Designing a minibinder against a Flavobacterium DUF6265 protein

The target is a DUF6265 domain-containing protein from Flavobacterium.

Target sequence: MKLLAFLLVLMFFLGSCQNDTDGPNWLLGSWRNTTASMDAQEHWKKVDATVYEAESFILVQNDTVFHEHVDLVKTSKGWDYIVSVRGQNKEKPVSFSSTYIGKDSLVFENSKHDFPNRIVYKKIKADSLVATIFGTQNGKATSEIFPFKKIKP

Starting binder, the first baseline: EVKELGFVLEAINKVFKKLGIKYAKIIGGPPAIEFYDENDKLVLKLYLFYISNSTKKEIYKAVKKELEDKGYPVKIDEDALKYVQ

Co-folded model of the target and the binder:
Amino acid sequence: MKLLAFLLVLMFFLGSCQNDTDGPNWLLGSWRNTTASMDAQEHWKKVDATVYEAESFILVQNDTVFHEHVDLVKTSKGWDYIVSVRGQNKEKPVSFSSTYIGKDSLVFENSKHDFPNRIVYKKIKADSLVATIFGTQNGKATSEIFPFKKIKP
Amino acid sequence: EVKELGFVLEAINKVFKKLGIKYAKIIGGPPAIEFYDENDKLVLKLYLFYISNSTKKEIYKAVKKELEDKGYPVKIDEDALKYVQ
Repeated sequence: MKLLAFLLVLMFFLGSCQNDTDGPNWLLGSWRNTTASMDAQEHWKKVDATVYEAESFILVQNDTVFHEHVDLVKTSKGWDYIVSVRGQNKEKPVSFSSTYIGKDSLVFENSKHDFPNRIVYKKIKADSLVATIFGTQNGKATSEIFPFKKIKP
Repeated sequence: EVKELGFVLEAINKVFKKLGIKYAKIIGGPPAIEFYDENDKLVLKLYLFYISNSTKKEIYKAVKKELEDKGYPVKIDEDALKYVQ
């Protein structure tokens, strides 16, 4: 009798912790990389319920020296992280499919790449997040960490 | 030809034009180009993300060639040597 009641309580607690995963609204806004030796920024906006967009810049003396665009697109199985680099030549986008979508973390993977083959966004606080990229290089597991602080209005 | 190459070369040229760069360094793990000033201080690291294994060698050779053709000093990290030959 007590063991059965204990199991029911455990199941109830697991069910009650589920948060909405319709879209990562905590990404929205403007973010500055806190460890970059240059001005590196990432700007997220919501296009609609199924599409988020980001623009990532490296700036020198108010001039853009590097620019990436991200489409985050909802699919039947999760979200796709679709990244392209902007420049003089058109760049073919690279897509990473979500393998985890939670209230405070997102994981995207592409097994066809050595580096990166996994991208993780983790919410730390309302005004801070960490993006981490993972992969293999020269047969070794490697990661790079990009801490961000929200740019205040 | 590798389509990623044009934007990489453009970024390198902008960095050399706008910053006091003594030399660039081609890095093999993770793929990157590092830029150093007159005091050998790292000023900027451009990651070469989203490069397939089949195109990495072509990109590294082209970056090395562009730097040399423009007379920009370049160093090759040991992890990148096999990609620039």

All structures and binding effects described here are predicted by computation, and none has been measured.

What happens with the binder replacements Glu4→Arg and Tyr47→Met? Glu4, in a loop, has no lasting target contact, while Tyr47, on the third strand, hydrogen-bonds to target Glu144 and rests against it and Phe146.

Prediction: The variant scores about level with the baseline, which stays. Arg4 meets target Glu91, and Met47 lies against target Phe115 and Glu144. A new salt bridge from binder Lys45 to Glu144 may offset the lost hydrogen bond.

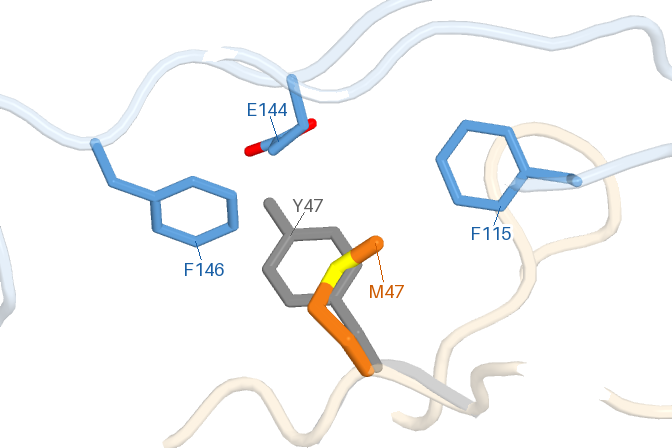
Tyr47→Met, with the old side chain in gray, the new one in orange and target Phe115, Glu144 and Phe146 in blue. Dashes in these pictures mark polar contacts in a single prediction; the discussion ignores those that don't recur across predictions.

How does Glu10→Met fare together with Leu19→Val? Glu10, in the first helix, has no regular partner on the target, and Leu19, in the following loop, touches target Val60.

Prediction: It scores far below the baseline, with no reliable bound arrangement. Valine may be too short to fill leucine's place, though either replacement could be responsible.

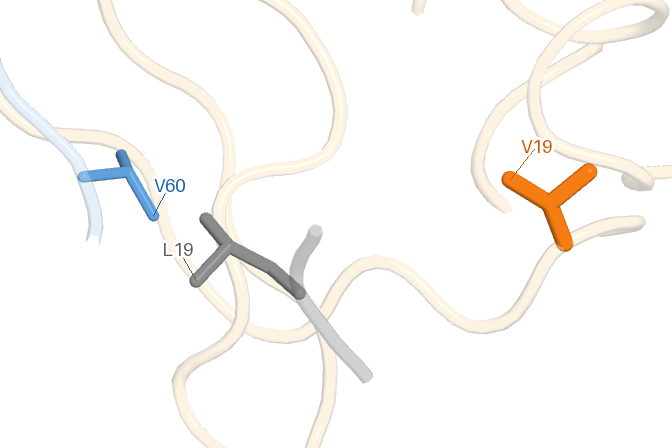
Leu19→Val overlaid on the baseline pose, beside target Val60.

What if Leu19→His alone changes the side chain that meets target Val60?

Prediction: This variant falls far below the baseline and cannot be placed with confidence. Histidine's polar ring is probably a poor partner for the hydrocarbon side chain of valine.

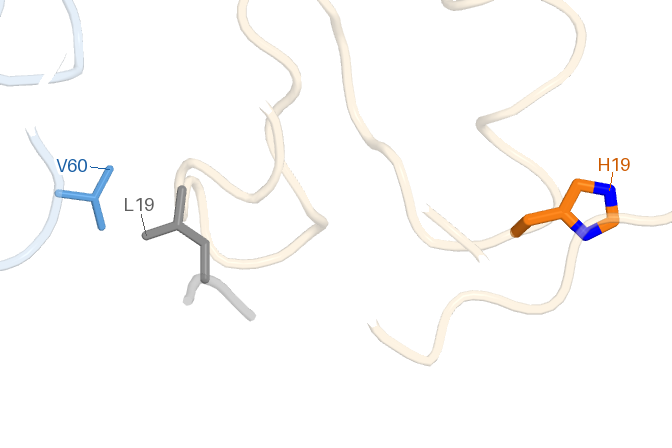
Leu19→His overlaid on the baseline pose, beside target Val60.

Where does Ala11→Leu with Lys82→Ser land? Ala11, in the first helix, only grazes target Val65 and Phe66. Lys82, in the third helix, hydrogen-bonds to target Asn138.

Prediction: The pair scores far below the baseline, and its docking is uncertain. Leucine may crowd the helix against the target, or serine may be too short to keep the hydrogen bond.

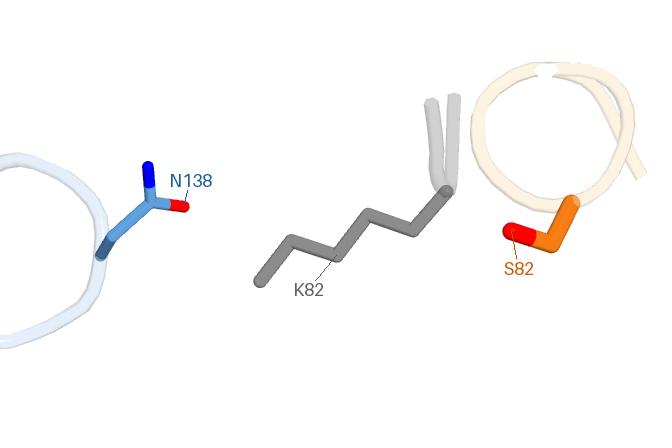
Lys82→Ser overlaid on the baseline pose, near target Asn138.

What does Phe49→Asp do to a binder loop whose aromatic ring sits against target Phe115, Ile133 and Phe146?

Prediction: The design drops far below the baseline, without a dependable pose. The likely cost is twofold: a broad nonpolar contact disappears, and a charge that prefers water faces a hydrophobic patch.

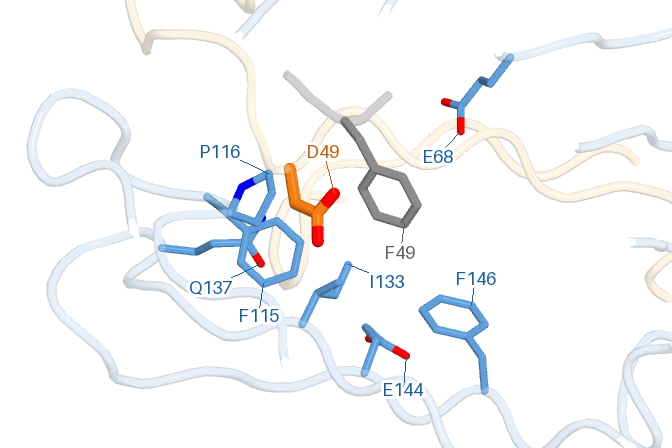
Phe49→Asp overlaid on the baseline pose, with target residues including Phe115, Ile133 and Phe146.

How do the loop replacements Lys3→Leu and Tyr50→Gln work out? Lys3 brushes target Lys90 and Glu91, whereas Tyr50 nestles among target Val83, Val94, Phe96 and Pro116.

Prediction: The variant scores below the baseline, and its placement is unreliable. Glutamine probably covers that nonpolar cluster less well than an aromatic ring, although its effect is not separated from that of Leu3.

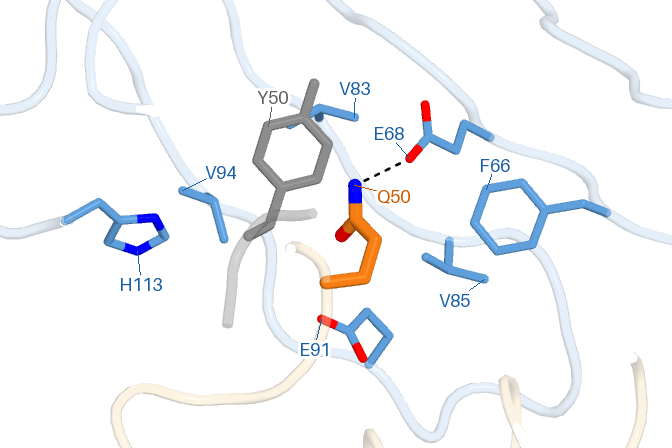
Tyr50→Gln, with target residues including Phe66, Val83 and Val94.

What comes of pairing Ala11→Leu with Phe49→Tyr? The alanine lightly touches target Val65 and Phe66, and the phenylalanine lies on target Phe115, Ile133 and Phe146.

Prediction: This combination scores far below the baseline and yields no trustworthy pose. Both variants containing Leu11 have fared badly, so the loss cannot be pinned on tyrosine's added hydroxyl.

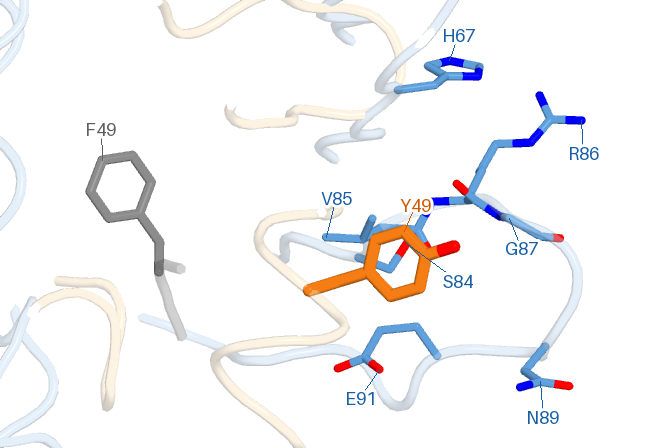
Phe49→Tyr overlaid on the baseline pose, with target residues including His67, Val85 and Arg86.

Does anything change with Glu4→Leu and Glu10→Asn, given that neither glutamate holds a consistent contact with the target?

Prediction: The variant roughly ties with the baseline and is not kept. The binder shifts, with Leu4 against target Phe66, Val85 and Gln88 and Asn10 still unengaged. Binder Lys14 loses its hydrogen bond to the backbone of target Thr64, so gains and losses may cancel.

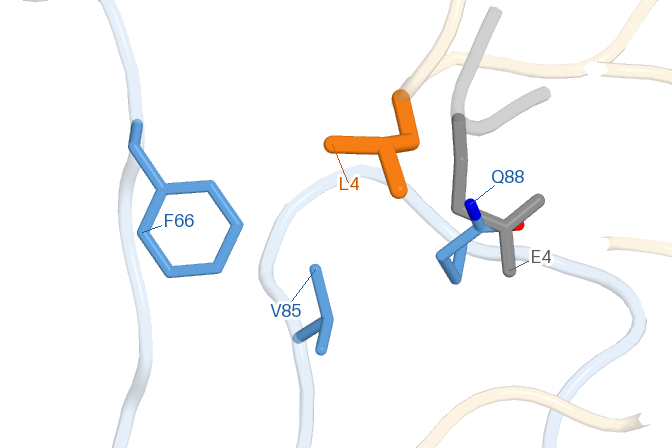
Glu4→Leu near target Phe66, Val85 and Gln88, with the old binder overlaid on the new pose.

What follows from the charge reversal Lys45→Glu on the third strand, where the lysine only skims target Met38?

Prediction: It scores far below the baseline, with no convincing bound pose. So light a contact does not explain the loss. However, Lys45 pairs with target Glu144 in the first variant, suggesting that a glutamate here could be repelled.

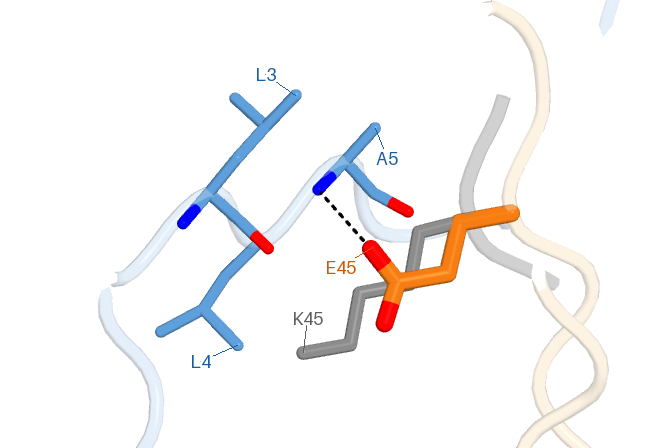
Lys45→Glu, with target Leu3, Leu4 and Ala5.

How does Leu19→Met suit the loop position that leans on target Val60?

Prediction: The result is about even with the baseline, so leucine stays. Met19 keeps that contact and also reaches target Met38, while binder Phe49 loses target Phe146. A flexible nonpolar chain of about leucine's size seems acceptable here.

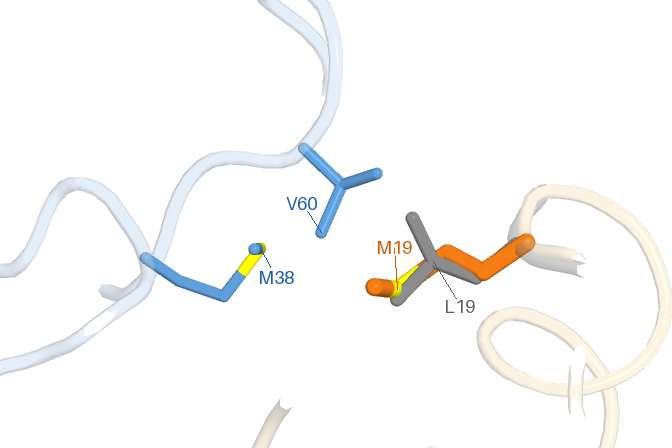
Leu19→Met, with target Met38 and Val60.

What is the effect of Ala11→Phe alone, where the helix just brushes target Val65 and Phe66?

Prediction: The variant scores far below the baseline, and no pose is well supported. Together with the two Leu11 variants, this suggests that the helix passes too close to the target to admit a large side chain. A light contact need not mean spare room.

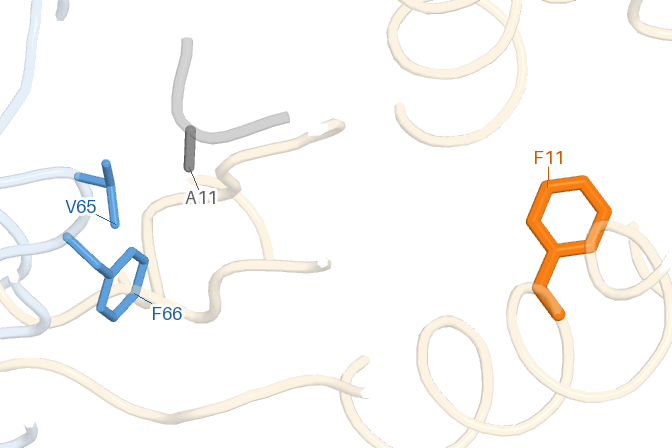
Ala11→Phe overlaid on the baseline pose, beside target Val65 and Phe66.

What happens when Phe7→Leu and Leu19→Phe trade side chains? Phe7, in the first helix, contacts target Phe66, Val85 and Glu91, and Leu19 contacts target Val60.

Prediction: The exchange scores below the baseline. Leu7 makes only glancing contact with target Val65, Val85 and Arg86, and Phe19 finds no stable partner. Both sites remain hydrophobic yet lose packing, so shape probably matters too.

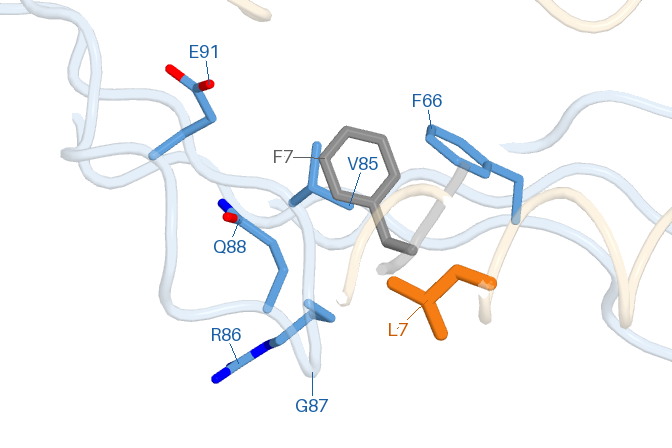
Phe7→Leu, with target residues including Phe66, Val85, Arg86 and Glu91.

What about Glu4→Asp, which keeps the charge but shortens a loop side chain that has no lasting target contact?

Prediction: This variant scores above the baseline and takes its place. Asp4 hydrogen-bonds to target Asn89, binder Val15 gains target Val60 and Val65, and binder Tyr50 gains target Glu68, though some packing elsewhere is lost. The shorter, less flexible chain may position its carboxylate better for the bond.

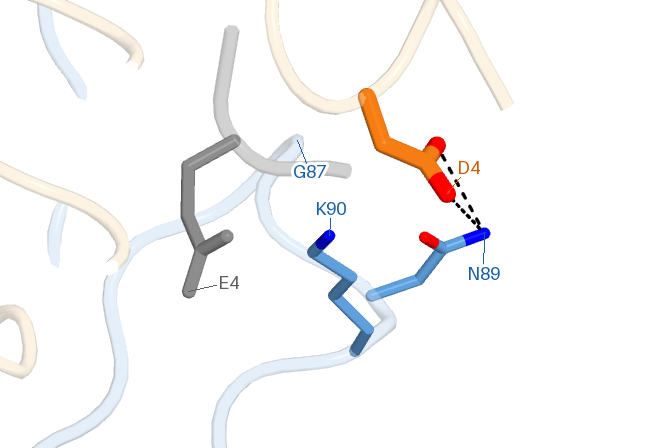
Glu4→Asp near target Gly87, Asn89 and Lys90, with the old binder overlaid on the new pose.

On this new baseline, how does Asp4→Leu fare in place of the residue bonded to target Asn89?

Prediction: Leucine scores below aspartate, which is retained. Leu4 touches target Gln88, but its side chain cannot form a hydrogen bond, a plausible reason for the drop. This fits the earlier Leu4 variant, which only matched the starting design.

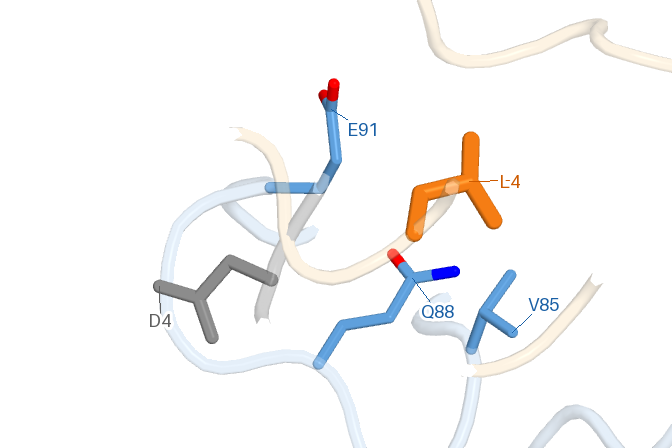
Asp4→Leu near target Val85, Gln88 and Glu91, with the old binder overlaid on the new pose.

What does Tyr50→Val do, now that this loop tyrosine contacts target Glu68, Val83, Phe96 and Pro116?

Prediction: It comes in below the baseline. Of those partners, Val50 keeps only Glu68. As with glutamine earlier, a smaller side chain seems unable to span the nonpolar surface that the ring covers.

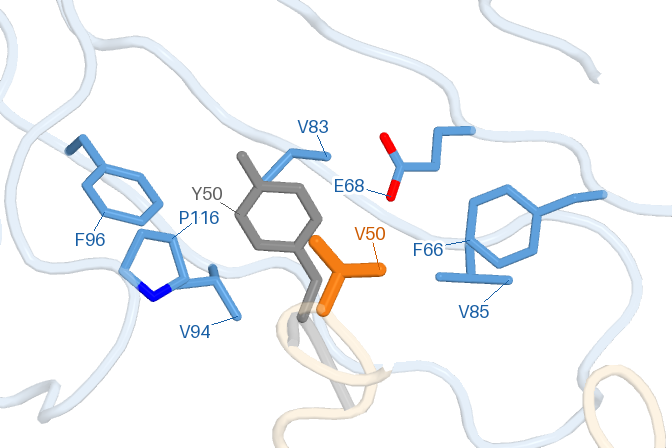
Tyr50→Val, with target residues including Glu68, Val83, Phe96 and Pro116.

How do Gly28→Ser and Leu46→Val compare with the baseline? Gly28, in a loop, hydrogen-bonds through its backbone to target Gln137, and Leu46, on the third strand, rests on target Phe66.

Prediction: Together they score below it. Ser28 preserves the backbone bond, but Val46 has no persistent target contact. The shorter reach at position 46 is a plausible cause, although a cost from replacing glycine cannot be excluded.

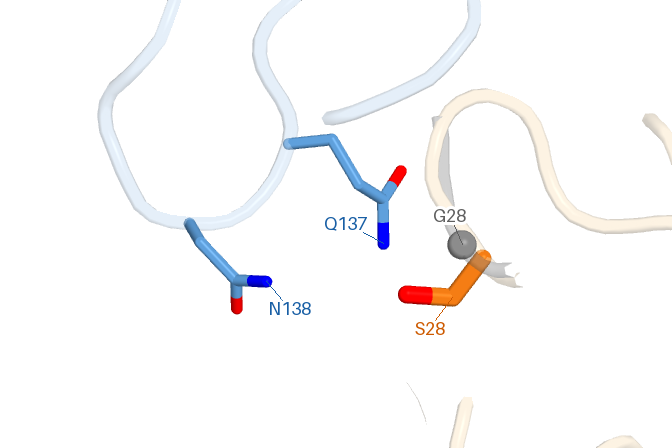
Gly28→Ser, with target Gln137 and Asn138.

What results from Lys18→Tyr with Gly20→Lys? Lys18, at the end of the first helix, touches target Gln61 and forms a salt bridge with target Asp63. Gly20, in the next loop, has no regular target partner.

Prediction: The variant scores above the baseline, and both replacements are carried forward. Tyr18 lies against target Val60, Gln61 and Asp63 and hydrogen-bonds to Asp63, while Lys20 remains unengaged. Binder Lys14 takes over the salt bridge. The ring may add packing without sacrificing the charge pair, but neither replacement is tested alone.

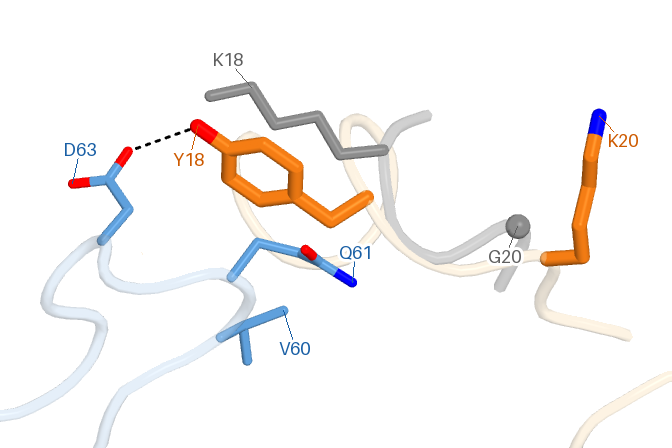
Lys18→Tyr and Gly20→Lys, with target Val60, Gln61 and Asp63.

Where do Ile51→Asn and Asn53→Asp leave the design? Ile51, in a loop, sits against target Val85, and Asn53, in the second helix, has no steady partner in this baseline.

Prediction: Scoring above the baseline, this variant replaces it. Asn51 hydrogen-bonds to target Gln88 and to the backbone of target Asn89, while Asp53 makes no lasting contact. Binder Phe7 moves from target Val85, Gly87 and Gln88 to Thr64, Val65 and Arg86. An amide may suit the target's polar loop better than isoleucine does, though the gain belongs to the pair.

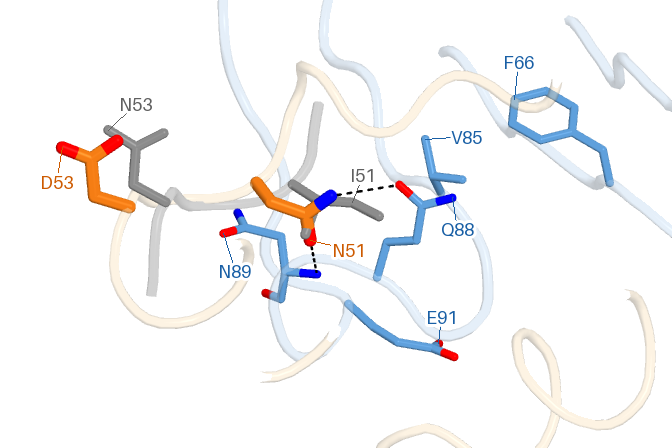
Ile51→Asn and Asn53→Asp, with target residues including Val85, Gln88 and Asn89.

This last variant is the best overall. It carries Glu4→Asp, Lys18→Tyr, Gly20→Lys, Ile51→Asn and Asn53→Asp, scores far above the starting design, and has a confidently predicted interface.

Final binder: EVKDLGFVLEAINKVFKYLKIKYAKIIGGPPAIEFYDENDKLVLKLYLFYNSDSTKKEIYKAVKKELEDKGYPVKIDEDALKYVQ

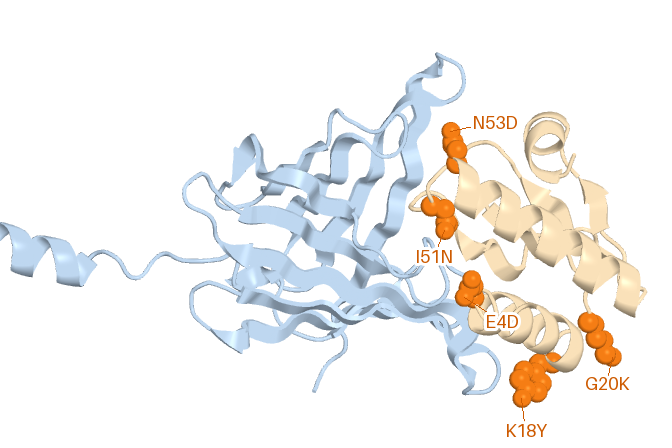
The whole final complex, with the target in pale blue, the binder in pale orange and the side chains that differ from the start as orange spheres.

Against this target, the predictions favor aromatic anchors on its nonpolar patches: binder Phe49 on target Phe115, Pro116 and Ile133, and binder Tyr50 on target Val83, Val94, Phe96 and Pro116. Along the binder's first helix and the following loop, they favor Phe7 near target Phe66, a small residue at 11, and leucine or methionine at 19 against target Val60. Binder Tyr18, introduced with Lys20, joins Lys14 in engaging target Asp63.

The favored polar choices are aspartate at binder position 4, asparagine at 51 (introduced with Asp53) facing target Gln88 and Asn89, and Lys45 opposite target Glu144, which also accepts a hydrogen bond from binder Tyr47. The predictions argue against bulk at 11, histidine at 19, a negative charge at 45 or 49, and a small side chain at 50. Less certainly, since these come only in pairs, they also discourage shrinking Phe7 or Leu46 and placing valine or phenylalanine at 19.